A binder for this site on the EthD domain-containing protein from Crucibulum laeve faced a mixed chemical problem. Aliphatic and aromatic side chains from the target's strands and helices lay close to glutamines, serines and positively charged residues. Covering nonpolar surface is generally favorable, but polar groups that lose their water need new partners.

The target sequence was: MPTTIIVLFKRRPGITNEEFINGCNTAVPQFQSMGVFNQGKITRFNKFHVSLEQAKQLSSLKPDVAASSFDAMVELEVNSIQEFIGNFDQSEYLEKVAGAQQKLIDPSSLQVMIGGYDVKFP

The starting binder was a 125-residue nanobody: QVQLVETGGGLVQAGGSLRLSCAASGRTFSKYNMAWFRQAPGTEREFVALIDSGGLTLYADSVKGRFVISRDNDKNMAYLQMNSLKSEDTAIYYCGAKKPGFFVNLTSVGSYSYWGQGTQVTVSS

Folding the sequences together gives this model.
Amino acid sequence: MPTTIIVLFKRRPGITNEEFINGCNTAVPQFQSMGVFNQGKITRFNKFHVSLEQAKQLSSLKPDVAASSFDAMVELEVNSIQEFIGNFDQSEYLEKVAGAQQKLIDPSSLQVMIGGYDVKFP
Amino acid sequence: QVQLVETGGGLVQAGGSLRLSCAASGRTFSKYNMAWFRQAPGTEREFVALIDSGGLTLYADSVKGRFVISRDNDKNMAYLQMNSLKSEDTAIYYCGAKKPGFFVNLTSVGSYSYWGQGTQVTVSS
């Protein structure tokens, strides 16, 4: 049964939202070059960014909605958490991705949710 | 691998200051995220301050404005300047180190791979 890993985070203090989004887009190919992708241990990868404009529109239309303070989400679908973790090479991550993560992400903000989709409406 | 040694603990009166040092051995210190945690008797080790490999500093609410974390990559040192000390700051202070990682939240004690032996700080009233 496929499992979805969702990682929520805030942008690093001191960078703009534009710098954050552009930096994340530049980092995606580096992350996708990792062996865990080439070995098929990740079956779906999506990146979500909060739209400040759309969040403002929602707040105006429905002011009683509590919005979160996260700036982005990464979504990974895997067939096996054990195989994903076991094939995640920390040295490769350090070489290819960690520098970009350091420049872009608030290291105190990372939170992880793990679960599965129950699709109700296509 | 990294070995860490804390120094600078001791007895100090409330309102006083101490500076803790964390000497690191091993290559690539500049790539490590560094943090100070503390543990009082009967409690779990709690986050105090961090300085990541890029120089970002973050503090626990209880120490913000009183403590300053810094690092010197040329000397393989991390420092914790503790000012305006209070009796509740009494604890063993530990230096921790971690390379950047994908799922790592740097305020979590479980995220750190290397620890020093700790140095005692005692604040008398």

Nothing was measured in the lab; all structures and outcomes were computed. Numbering runs sequentially along each chain, without an antibody numbering scheme. Every substitution was made in the binder, on the best design so far.

## Design 1: Leu56 to Ile

Within the binder's CDR2 loop, changing Leu56 to Ile decreased predicted affinity. Leucine had rested against the target's Arg12, Pro13 and Pro107, whereas the isoleucine variant could not be placed reliably. Isoleucine is similarly hydrophobic but branches nearer the backbone, so shape may have mattered. The starting design was kept.

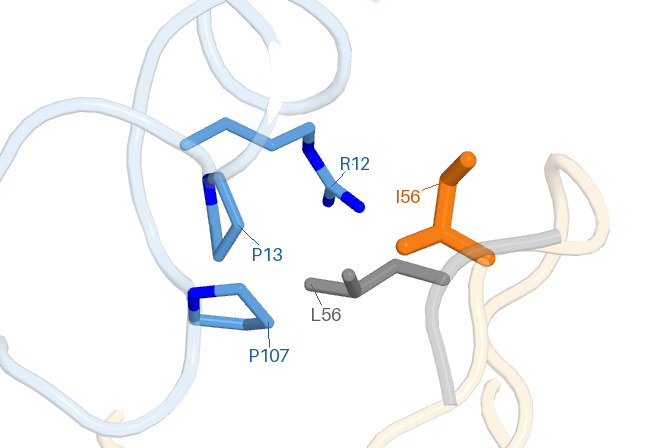
Leu56 to Ile is shown beside target Arg12, Pro13 and Pro107, with the old side chain gray, the new one orange and target residues blue. In every panel, a dashed line is a polar contact in that particular model; some don't hold up in repeat predictions, and the text doesn't count them.

## Design 2: Asn105 to Trp

As a result of changing Asn105 to Trp in CDR3, much predicted affinity was lost. Asparagine had hydrogen-bonded to the backbone of target Ser108 and Leu110. No trustworthy arrangement emerged for tryptophan, but a bulky indole would be unlikely to reproduce the bonds of a small amide. Asn105 stayed.

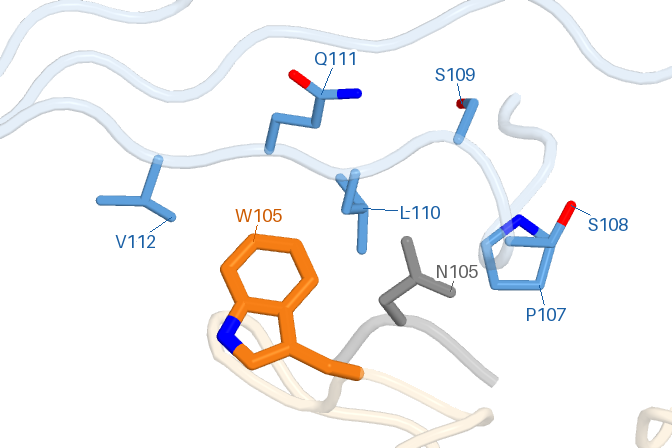
Asn105 to Trp is shown with the target stretch from Pro107 to Val112.

## Design 3: Thr107 to Asp

After Thr107 was changed to Asp in CDR3, the binder showed a large loss in predicted affinity. Threonine had lain against target Ser108, and the variant's position was too uncertain to assign contacts. Placing a charge against an uncharged residue may have been costly. Threonine was retained.

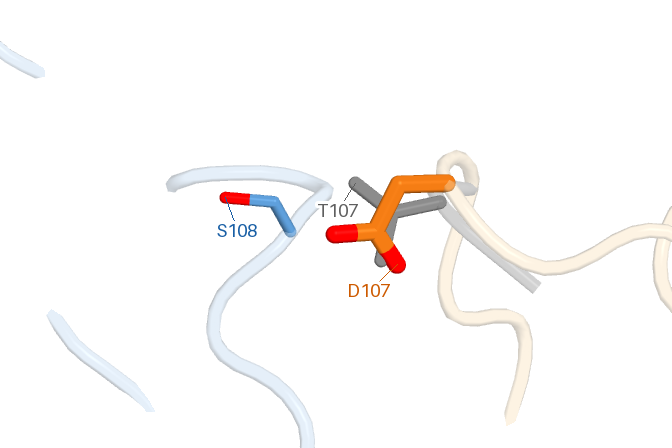
Thr107 to Asp is shown next to target Ser108.

## Design 4: Leu58 to Val

Changing Leu58 to Val in CDR2 greatly increased predicted affinity. Both residues packed against target Ser108, so the contacts did not explain the gain; valine simply met the same partner with a shorter side chain. This became the best design so far.

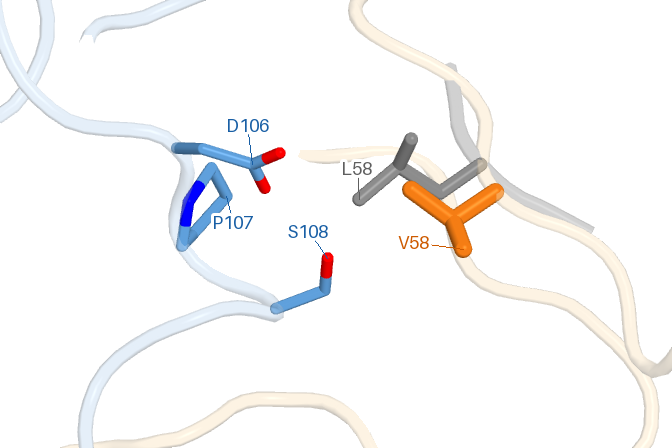
Leu58 to Val is shown with target Asp106, Pro107 and Ser108.

## Design 5: Phe103 to Glu

With Phe103 changed to Glu in CDR3, predicted affinity fell sharply. The ring had nestled among target Ile5, Val7, Phe84 and Val112. Glutamate only grazed target Gln90, Leu110 and Val112, and the binder's neighboring Phe102 lost contact with target Phe31. This hydrophobic cluster probably offered a carboxylate nothing to replace its surrounding water. The substitution was dropped.

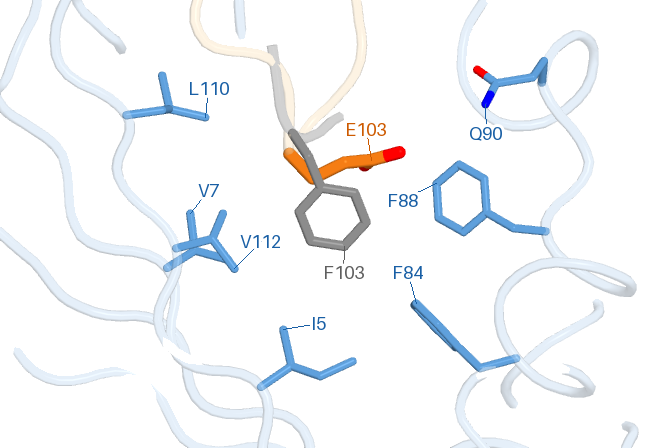
Phe103 to Glu is shown among target residues including Ile5, Val7, Phe84 and Val112.

## Design 6: Pro100 to Met

After Pro100 was changed to Met in CDR3, the binder gained predicted affinity over the best design so far. Proline had been touching target Leu94. Methionine instead lay against target Ala98 and Gln101 and made a backbone hydrogen bond to target Gln90, while binder Phe102 picked up contact with target Val7. A longer side chain and a less constrained backbone may both have helped the loop settle. Met100 was carried forward with Val58.

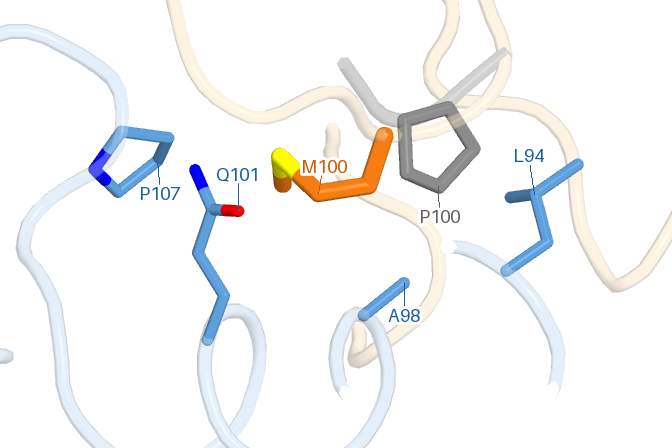
Pro100 to Met is shown with target Leu94, Ala98, Gln101 and Pro107.

## Design 7: Leu56 to Asp

Changing Leu56 to Asp in CDR2 greatly decreased predicted affinity. Aspartate formed a salt bridge with target Arg12 but gave up leucine's contacts with target Pro13 and Pro107. Binder Ser53 gained a hydrogen bond to target Gln102, yet binder Asp52, Val58 and Phe103 each lost a packing contact. The new charge pair apparently could not repay the lost nonpolar fit, and leucine stayed.

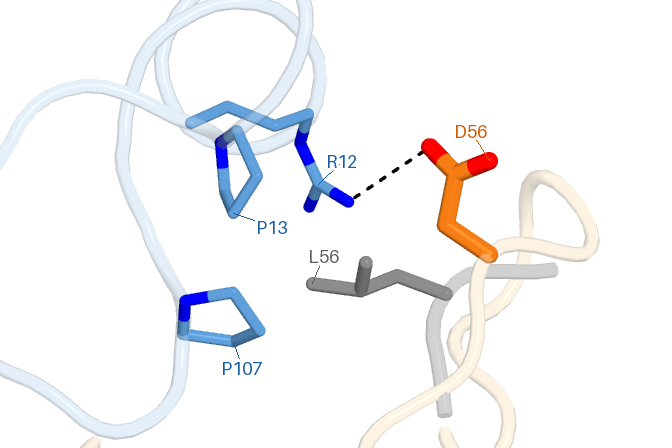
Leu56 to Asp is shown beside target Arg12, Pro13 and Pro107.

## Design 8: Phe103 to Trp

As a result of changing Phe103 to Trp in CDR3, predicted affinity was lost. Tryptophan kept the contacts with target Ile5, Val7 and Phe84, but exchanged Val112 for Leu76. Binder Met100 gained contact with target Gln102, while binder Lys99 left target Leu94. The larger ring suited the cluster's chemistry, which may be why it cost less than glutamate, but its bulk perhaps shifted the loop. Phe103 was kept.

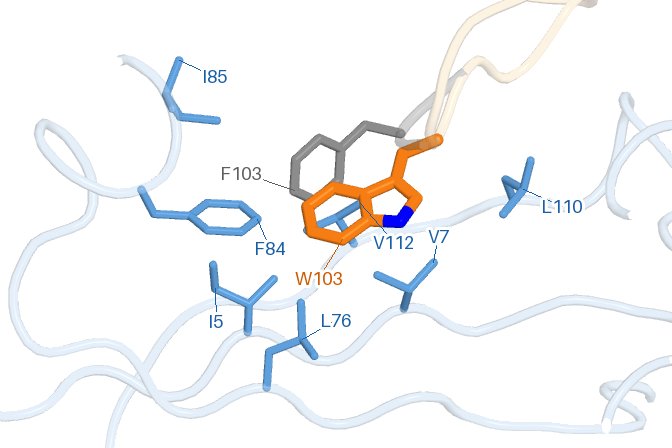
Phe103 to Trp is shown among target residues including Ile5, Val7, Leu76, Phe84 and Val112.

## Design 9: Gly54 to Glu

After Gly54 was changed to Glu in CDR2, the binder showed a gain in predicted affinity. Glycine had only brushed target Arg12 and Gln102, whereas glutamate formed a salt bridge with target Lys103. Binder Asn33, Asp52 and Ser53 also gained hydrogen bonds to target Gln102. Here a charge was added without sacrificing any packing side chain, and the wider polar network may have mattered as much as the bridge. Glu54 joined Val58 and Met100 in the best design so far.

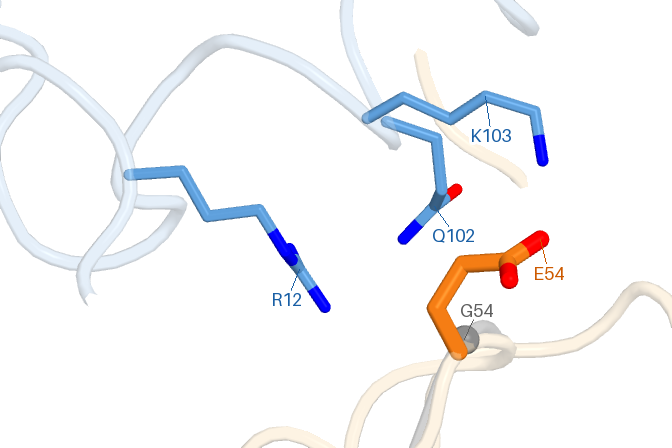
Gly54 to Glu is shown with target Arg12, Gln102 and Lys103.

## Design 10: Leu56 to Gly

Changing Leu56 to Gly in CDR2 cut predicted affinity steeply. Glycine abandoned target Pro13 and Pro107 and scarcely reached target Arg12. The binder also lost Asp52's hydrogen bond to target Gln102, Glu54's bridge to target Lys103 and Phe103's contact with target Ile85. Together with the isoleucine and aspartate results, this suggested a need for both leucine's nonpolar bulk and its shape. Leu56 remained.

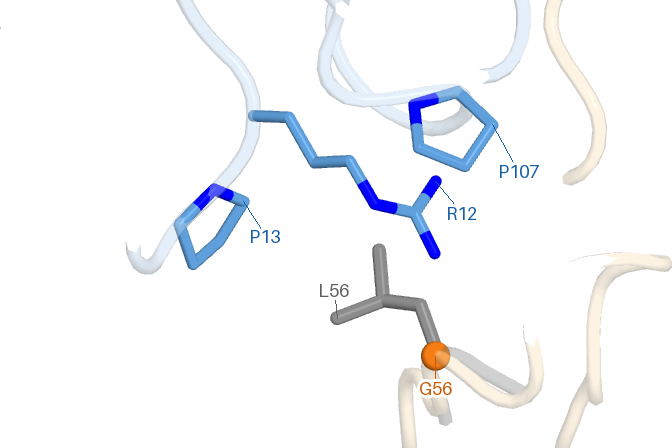
Leu56 to Gly is shown beside target Arg12, Pro13 and Pro107.

## Design 11: Val58 to Leu

With Val58 changed back to Leu in CDR2, predicted affinity was essentially neither gained nor lost. Valine had packed against target Ser108; leucine made only glancing contact with target Asp106 and Ser108, and binder Glu54 lost its salt bridge. Valine's earlier advantage therefore seemed to depend on the rest of the binder, and the bridge did not appear indispensable. Val58 was retained.

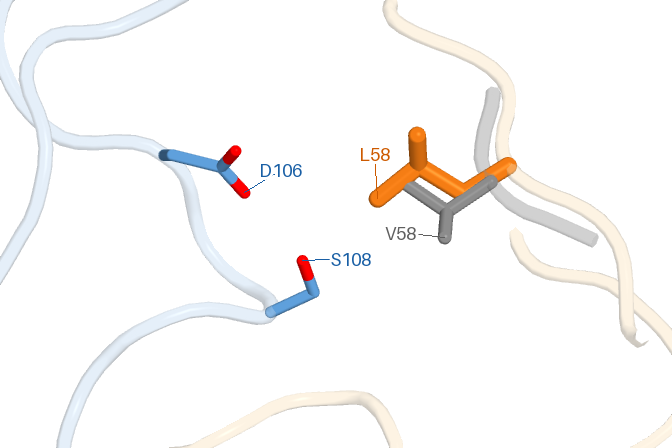
Val58 to Leu is shown with target Asp106 and Ser108.

## Design 12: Phe102 to Ile

After Phe102 was changed to Ile in CDR3, predicted affinity was on a par with the best design so far. The ring had touched target Val7, Phe31, Leu76, Phe88 and Tyr93. Isoleucine kept the aromatic partners but not Val7 or Leu76, and binder Phe103 lost target Ile85. An aliphatic side chain apparently served about as well, but with no improvement Phe102 stayed.

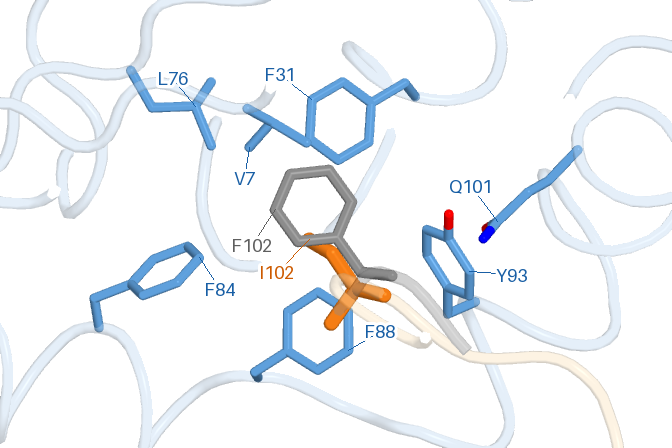
Phe102 to Ile is shown among target residues including Val7, Phe31, Leu76, Phe88 and Tyr93.

## Design 13: Met100 to Thr

Changing Met100 to Thr in CDR3 decreased predicted affinity. Methionine had been lying against target Ala98, Gln101 and Gln102; threonine kept the first two and hydrogen-bonded to Gln102. Binder Phe102 traded target Val7 for Phe84, while binder Phe103 traded target Ile5 for Phe9 and gained a backbone hydrogen bond to target Gln101. Binder Glu54's bridge also disappeared. The short, branched residue may have seated the loop less well despite the added hydrogen bonds. Methionine was kept.

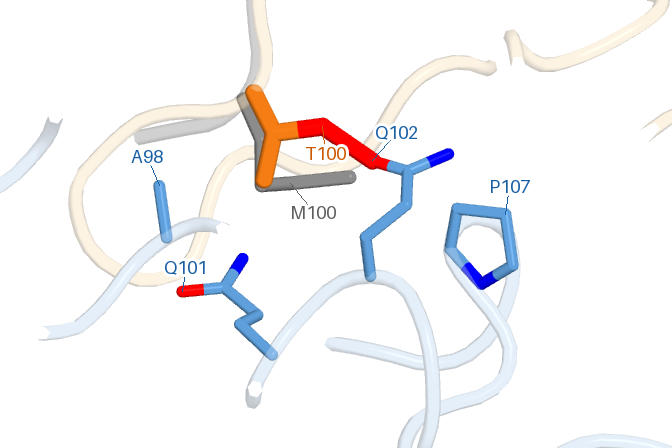
Met100 to Thr is shown with target Ala98, Gln101, Gln102 and Pro107.

## Design 14: Phe102 to Met

Changing Phe102 to Met in CDR3 brought no real gain or loss of predicted affinity. Like isoleucine, methionine contacted target Phe31, Phe88 and Tyr93 while missing Val7 and Leu76, and binder Phe103 again lost target Ile85. A flexible nonpolar chain seemed an adequate partner for the target's rings. The best design so far was unchanged.

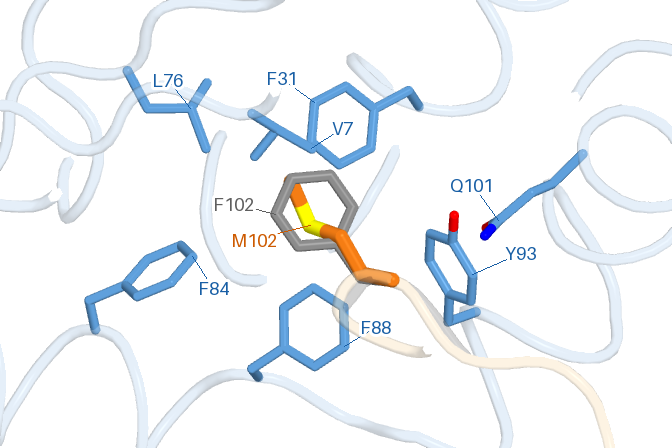
Phe102 to Met is shown among target residues including Val7, Phe31, Leu76, Phe88 and Tyr93.

## Design 15: Phe102 to Leu

After Phe102 was changed to Leu in CDR3, the binder's predicted affinity remained about level. Leucine kept only target Phe88 of the ring's partners and added target Phe84, while binder Phe103 once more lost target Ile85. Such different contacts with similar outcomes suggested that hydrophobic character mattered more here than exact shape. Phenylalanine stayed in place.

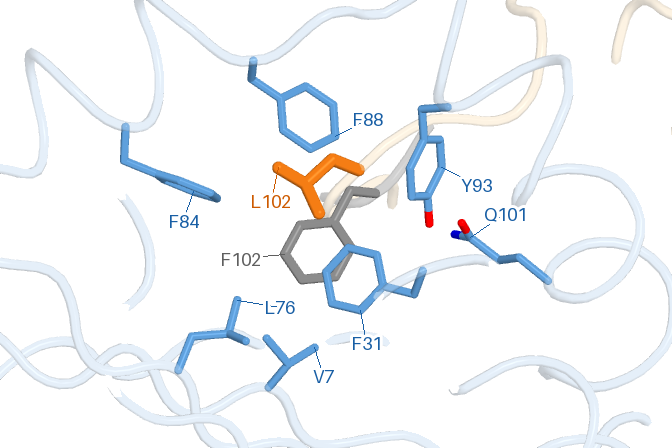
Phe102 to Leu is shown among target residues including Phe31, Phe84, Phe88 and Tyr93.

## Design 16: Gly101 to Phe

Changing Gly101 to Phe in CDR3 greatly decreased predicted affinity. Glycine's backbone had hydrogen-bonded to target Gln101. Phenylalanine lost that bond and lay against target Phe88 and Gln90, and binder Phe103 lost target Ile85, as it had in harmless substitutions too. The loop may have needed glycine's small size or backbone freedom to approach closely. Gly101 was retained.

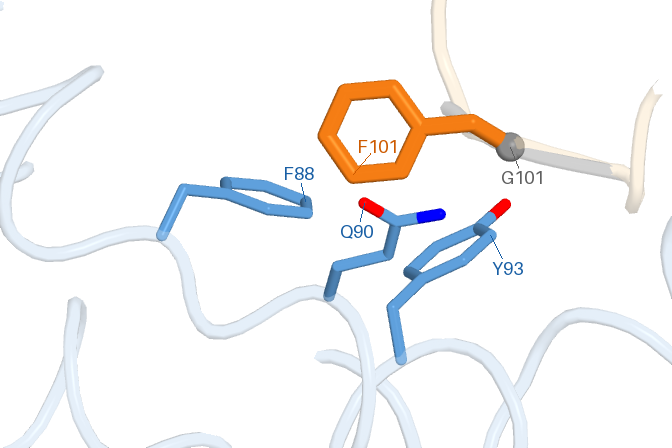
Gly101 to Phe is shown with target Phe88, Gln90 and Tyr93.

## Design 17: Met100 to Pro

As a result of changing Met100 back to Pro in CDR3, a great deal of predicted affinity was lost. Proline touched target Leu94 and Gln102 but gave up Ala98 and Gln101. Binder Asp52 lost its hydrogen bond to target Gln102, and binder Phe103 lost target Ile85. Since threonine also fell short, methionine's reach and flexibility seemed the likeliest advantage. Met100 stayed.

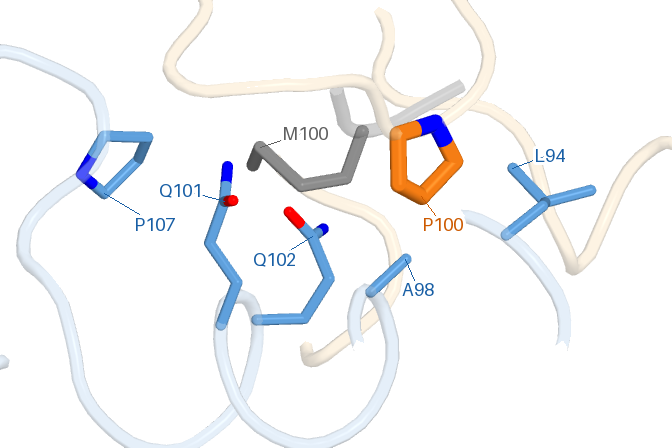
Met100 to Pro is shown with target Leu94, Ala98, Gln101, Gln102 and Pro107.

## What the target favored

The best design overall was Design 9, combining Leu58 to Val, Pro100 to Met and Gly54 to Glu. Its interface was modelled with confidence, and its predicted affinity was far above that of the start.

Its sequence was: QVQLVETGGGLVQAGGSLRLSCAASGRTFSKYNMAWFRQAPGTEREFVALIDSEGLTVYADSVKGRFVISRDNDKNMAYLQMNSLKSEDTAIYYCGAKKMGFFVNLTSVGSYSYWGQGTQVTVSS

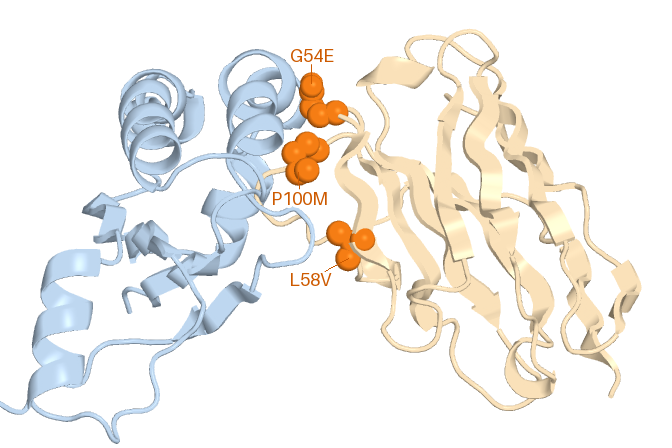
The whole final complex is shown with the target pale blue, the binder pale orange and side chains that differ from the start as orange spheres.

The predictions favored a hydrophobic CDR3 core. Binder position 103 did best with phenylalanine against target Ile5, Val7, Phe84, Ile85 and Val112, while position 102 accepted phenylalanine, isoleucine, methionine or leucine among the target's aromatic rings. Just before them, the binder did best with long, flexible methionine at 100 and glycine at 101. Further along, Asn105 supplied a small amide for the target's backbone, and Thr107 a small, uncharged partner for target Ser108.

In CDR2, the predictions favored leucine at 56 against target Arg12, Pro13 and Pro107, and glutamate at 54 near target Lys103. Valine at 58 helped early, although leucine later matched it. Binder Asn33, Asp52 and Ser53 hydrogen-bonded to target Gln102, and Asp52 paired with target Arg12, but these positions were never varied.

The changes to avoid, by these predictions, were negative charge at binder positions 56, 103 and 107, large rings at 101 and 105, tryptophan at 103, isoleucine or glycine at 56, and proline or threonine at 100. New salt bridges and hydrogen bonds were favored only where the existing nonpolar fit was preserved.